Mutating a minibinder against Tail tubular protein A

The target was Tail tubular protein A: MASQTEVCNRALTKIGAARITGILDNSKGARVMNALWDTVRKAELRRKIWQFATVRTTLPAITPAPAWGYNNAFQLPSDFLRLVQVNDTFAVPGLTDYRDQDDSAYVIEGNQLLTVFNAPLKIRYIKDVPDTGVWDALFVEAIAAKLAYEACEEITQSNTKKQTAQQDYTAALRDAVATGAIERPPQGFPDDSWMLIRI

The starting binder was: SSHRLYLYLYYYFKIRNNFLEAHGINLKKLAKLERLHARAVQAGDEEKAEQYADYIEEVRAFIEERIEIYEQRMAALEEAYRNN

All structures and binding outcomes here were computed rather than measured.

Variant 1. We began with L33A+I69L. Leu33, in the binder's first helix, packed against the target's Val92 and Leu95, and Ile69, in the second, against its Gln187. Here's what the pair did: it sharply lowered predicted affinity. No reliable pose emerged. Shortening Leu33 may have removed hydrophobic support, but we couldn't separate the two mutations. The starting design remained the current lead.

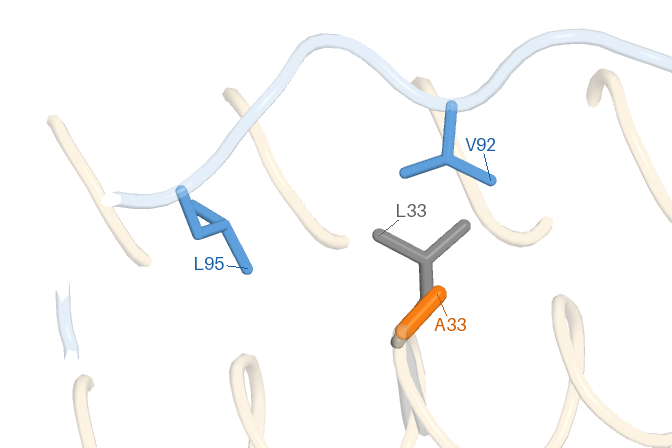
L33A beside the target's Val92 and Leu95, with the old side chain gray, the new one orange and target residues blue. In every panel, a dashed line is a polar contact in that particular model; some don't hold up in repeat predictions, and the text doesn't count them.

Variant 2. R66Q replaced a second-helix arginine that formed a salt bridge with the target's Asp88. Against the current lead, it likely tied on binding and was not kept. Glutamine only grazed the target's Asp88, Gln187 and Gly188, while binder Arg73 gained packing on the target's Trp194. The bridge seemed dispensable, or its loss was offset.

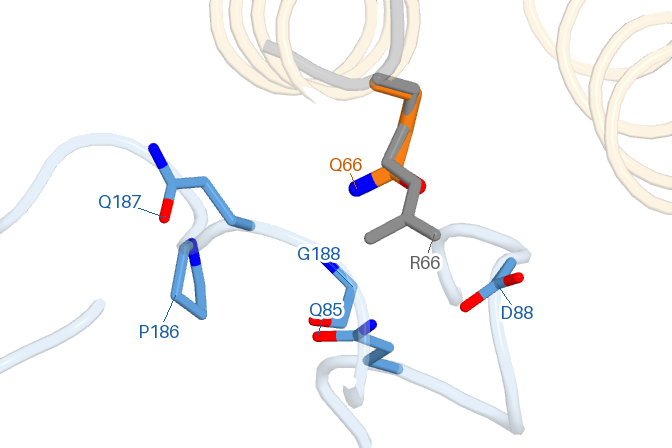
R66Q near the target's Asp88, Gln187 and Gly188.

Variant 3. D54E lengthened a second-helix acid paired with the target's Lys48. In our computational screen, it was predicted to weaken binding, so we left it behind. The salt bridge survived, and the contacts didn't explain the loss.

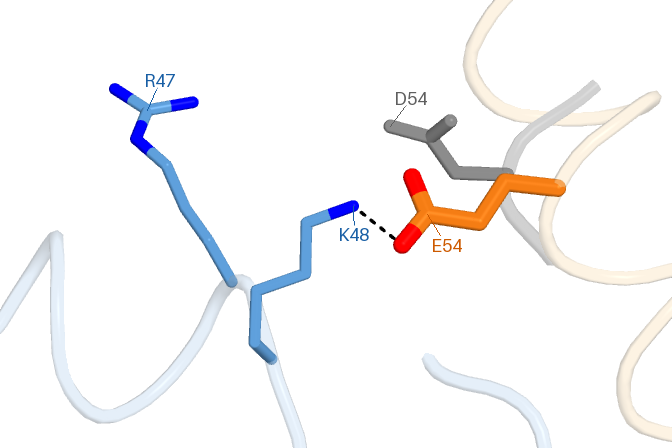
D54E with the target's Arg47 and Lys48.

Variant 4. K28R changed a first-helix lysine lying against the target's Asp103. Predicted affinity matched the current lead, which stayed in place. Arginine merely brushed the target's Gln101, suggesting the original contact mattered little.

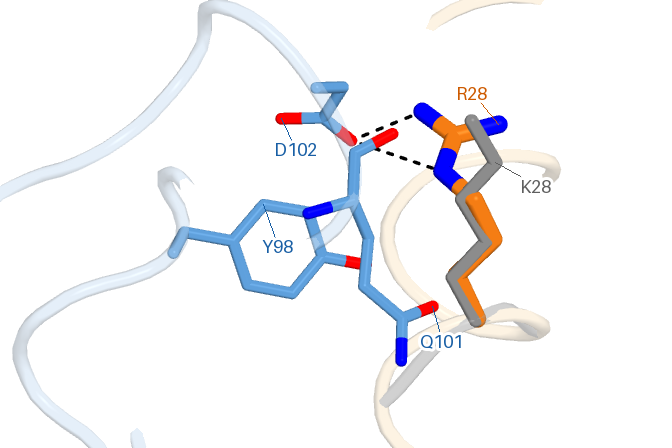
K28R near the target's Tyr98, Gln101 and Asp102, with the old binder laid onto the new pose.

Variant 5. Next came K29S+V59Y. Binder Lys29 hydrogen-bonded to the backbone of the target's Phe90 and packed on its Leu95, while binder Val59 rested against Phe90. Predicted binding went down, and we dropped the pair. Serine hardly reached Leu95. Tyrosine made its own hydrogen bond to Phe90's backbone and packed on the target's Phe90 and Val92, but the pose shifted. Either lysine's lost reach or tyrosine's bulk could have been responsible.

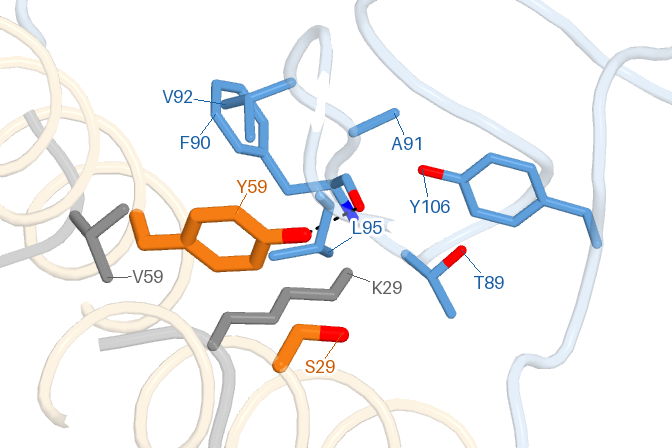
K29S+V59Y around the target's Phe90, Val92 and Leu95.

Variant 6. F62Y added a hydroxyl to a second-helix ring nestled among the target's Gln85, Asp88, Thr89, Phe90 and Pro185. Here's what that did: it cut predicted affinity severely, and was discarded. The model found no convincing pose. Perhaps this snug site could not accommodate an extra polar group.

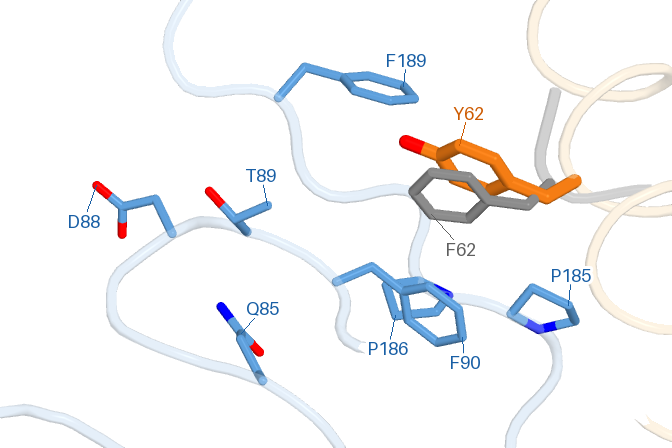
F62Y among the target's Gln85, Asp88, Thr89, Phe90 and Pro185.

Variant 7. N84W changed the binder's last residue, which touched the target's Arg198 and Ile199 and hydrogen-bonded to the latter's backbone. Against the current lead, predicted binding was about even, so asparagine stayed. Tryptophan found no lasting contact and the pose shifted, suggesting that this end was not an essential anchor.

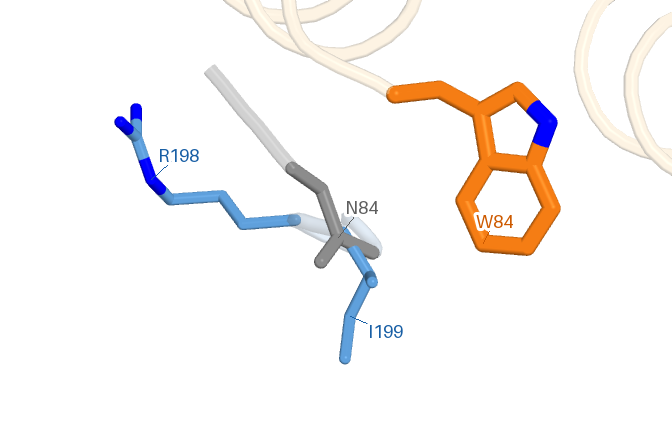
N84W near the target's Arg198 and Ile199.

Variant 8. E58F replaced a second-helix glutamate that packed on the target's Ile49 and Phe90 and formed a salt bridge with its Arg82. Our screen predicted weaker binding, and we set it aside. The ring packed on the target's Phe90, Glu183, Arg184 and Pro185, and the binder shifted, gaining contacts elsewhere. That packing apparently could not make up for the lost charge pairing.

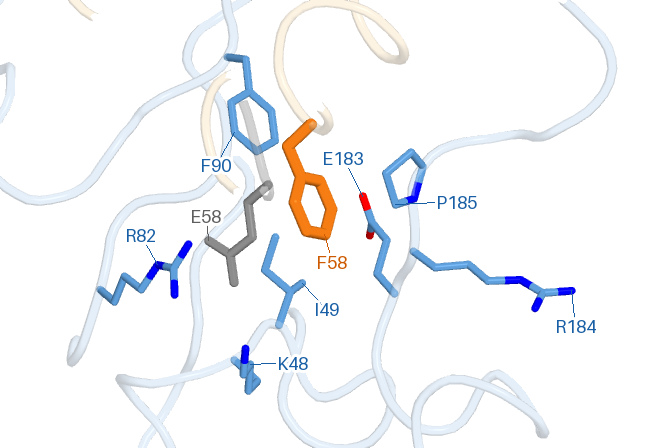
E58F among the target's Ile49, Arg82, Phe90, Glu183, Arg184 and Pro185.

Variant 9. K32W swapped a first-helix lysine that touched the target's Leu95 and Asp100. Modelled affinity was level with the current lead, which we retained. Tryptophan kept only the Leu95 contact, so a larger hydrophobic surface seemed to offer no net benefit here.

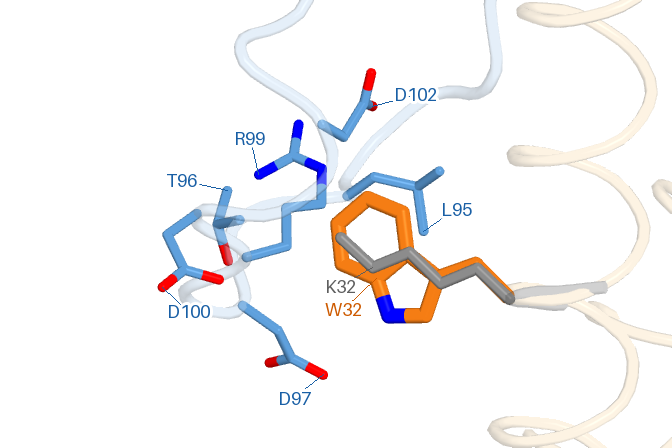
K32W beside the target's Leu95 and Asp100.

Variant 10. A22G+L36E altered two first-helix residues: Ala22 packed on the target's Asp88, and Leu36 just grazed its Leu95. Predicted binding fell steeply, and neither was kept. Glycine scarcely touched the target's Asp88 and Thr89, and glutamate had no stable partner. Glycine can loosen a helix as well as remove packing, though either mutation might have caused the loss.

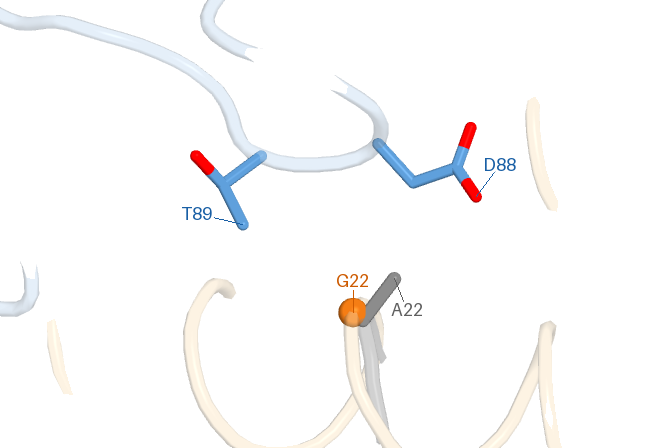
A22G beside the target's Asp88 and Thr89, with the old binder laid onto the new pose.

Variant 11. Q51L+E64A changed two second-helix residues, neither in steady contact with the target. Here's what the pair did: it raised predicted affinity, and became the current lead. Leucine packed on the target's Arg47, while alanine made no persistent contact. The new packing may have helped, as might alanine's preference for helices, but neither mutation was tested alone.

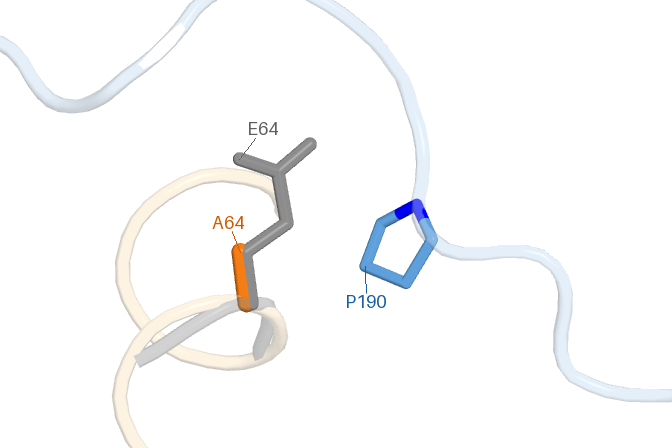
E64A near the target's Pro190, with the old binder laid onto the new pose.

Variant 12. F62M revisited the binder ring that sat against the target's Gln85, Asp88, Thr89 and Phe90. Against the current lead, it likely lost heavily on binding, and phenylalanine stayed. Again there was no trustworthy pose. Methionine is hydrophobic but flexible, so together with the tyrosine result, this suggested a site needing phenylalanine's particular flat, nonpolar shape.

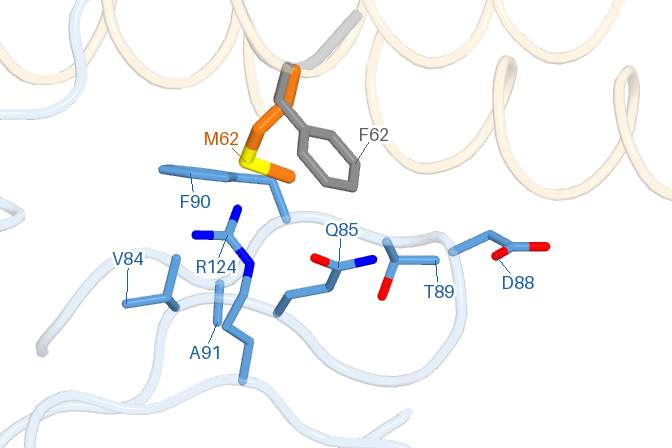
F62M among the target's Gln85, Asp88, Thr89 and Phe90, with the variant laid onto the earlier design's pose.

Variant 13. V59A trimmed the binder valine resting on the target's Phe90. In our screen, it was predicted to strengthen binding, and we carried it forward. Alanine still touched Phe90. Binder Asn26 gained packing on the target's Thr89 and Phe90, and binder Arg16 hydrogen-bonded to the backbone of its Ile199, although binder Glu58 lost contact with Phe90. A smaller side chain may have let this target loop settle better, consistent with the earlier loss when tyrosine sat here.

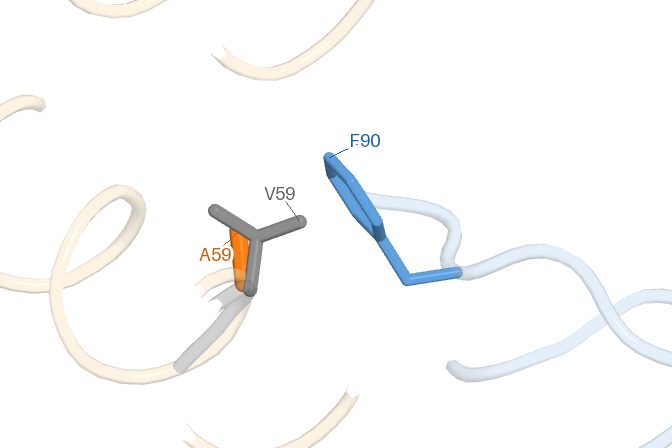
V59A against the target's Phe90.

Variant 14. I67P replaced a second-helix isoleucine that by now packed on the target's Pro190 and Met195. Predicted affinity increased, making this the current lead. Proline packed on the target's Trp194. Binder Asn18 gained a hydrogen bond to the target's Asp88, and binder Leu20 and Ile25 reached its Met195 and Phe117, respectively. Arg16's new hydrogen bond disappeared, but so did an unfavorable approach between binder Glu65 and the target's Glu183. Proline usually disrupts helices; here, a local bend may have improved the fit.

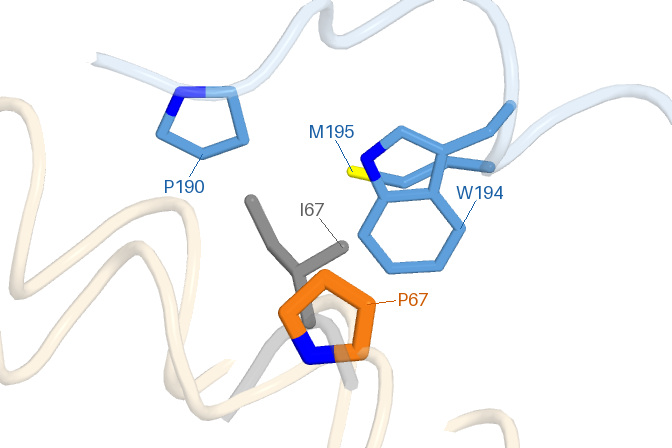
I67P near the target's Pro190, Trp194 and Met195.

Variant 15. Y55L changed a second-helix tyrosine lying against the target's Val92 and Pro93. Predicted binding dropped below the current lead, so tyrosine stayed. Leucine only skimmed those residues and the target's Arg82. Binder Leu20 and Ile25 also lost packing, despite gains at binder Ile63 and Ala64. The broad ring probably covered this patch in a way leucine could not.

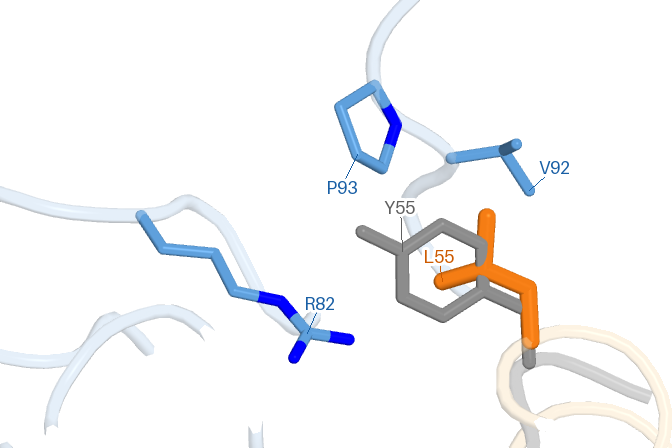
Y55L near the target's Arg82, Val92 and Pro93.

Variant 16. L51I moved the branch point of the binder leucine packed on the target's Arg47. Here's what that did: it left predicted affinity about unchanged, and we kept leucine. Isoleucine made only glancing contact with Arg47, and binder Ile25 lost the target's Ala105, suggesting neither contact was decisive.

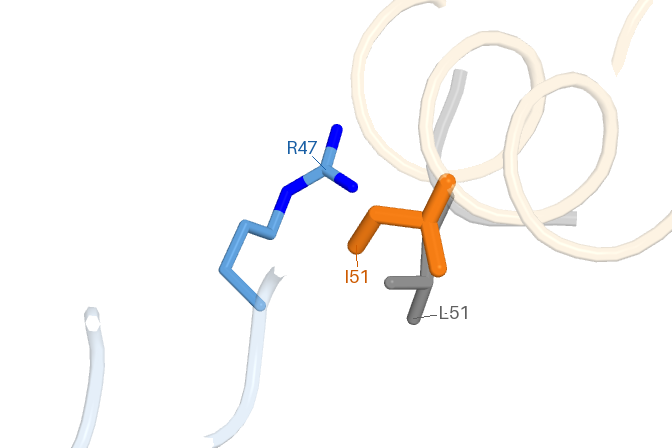
L51I beside the target's Arg47.

The best design overall was variant 14, carrying Q51L+V59A+E64A+I67P, with a confidently modelled interface and far better predicted binding than the start: SSHRLYLYLYYYFKIRNNFLEAHGINLKKLAKLERLHARAVQAGDEEKAELYADYIEEARAFIAERPEIYEQRMAALEEAYRNN

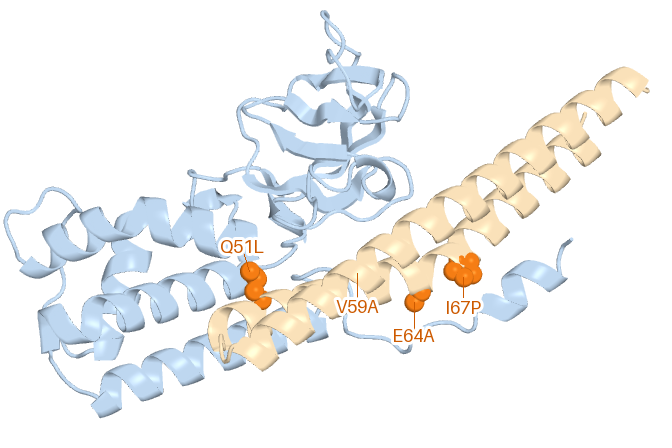
The final complex, with the target pale blue, the binder pale orange and side chains that differ from the start as orange spheres.

So what did this target want? The predictions favored a close fit around its stretch from Gln85 to Leu95. On the binder, that meant phenylalanine at 62, a small alanine at 59 and tyrosine's broad ring at 55. Ala22, Lys29 and Leu33 also lined this stretch and seemed worth preserving, though each was changed only as part of a pair.

Next to that patch, the predictions favored binder acids facing the target's positive charges: Glu58 for Arg82, and the shorter Asp54 for Arg47 and Lys48. They also favored Leu51 or Ile51 with Ala64, and proline at 67 against the target's Trp194, though that proline may suit only this scaffold. Binder positions 28, 32, 66 and 84 tolerated the substitutions tried. The changes to avoid, by these predictions, were replacing Phe62, shrinking Tyr55, lengthening Asp54, trading Glu58's charge for a ring, and probably crowding position 59.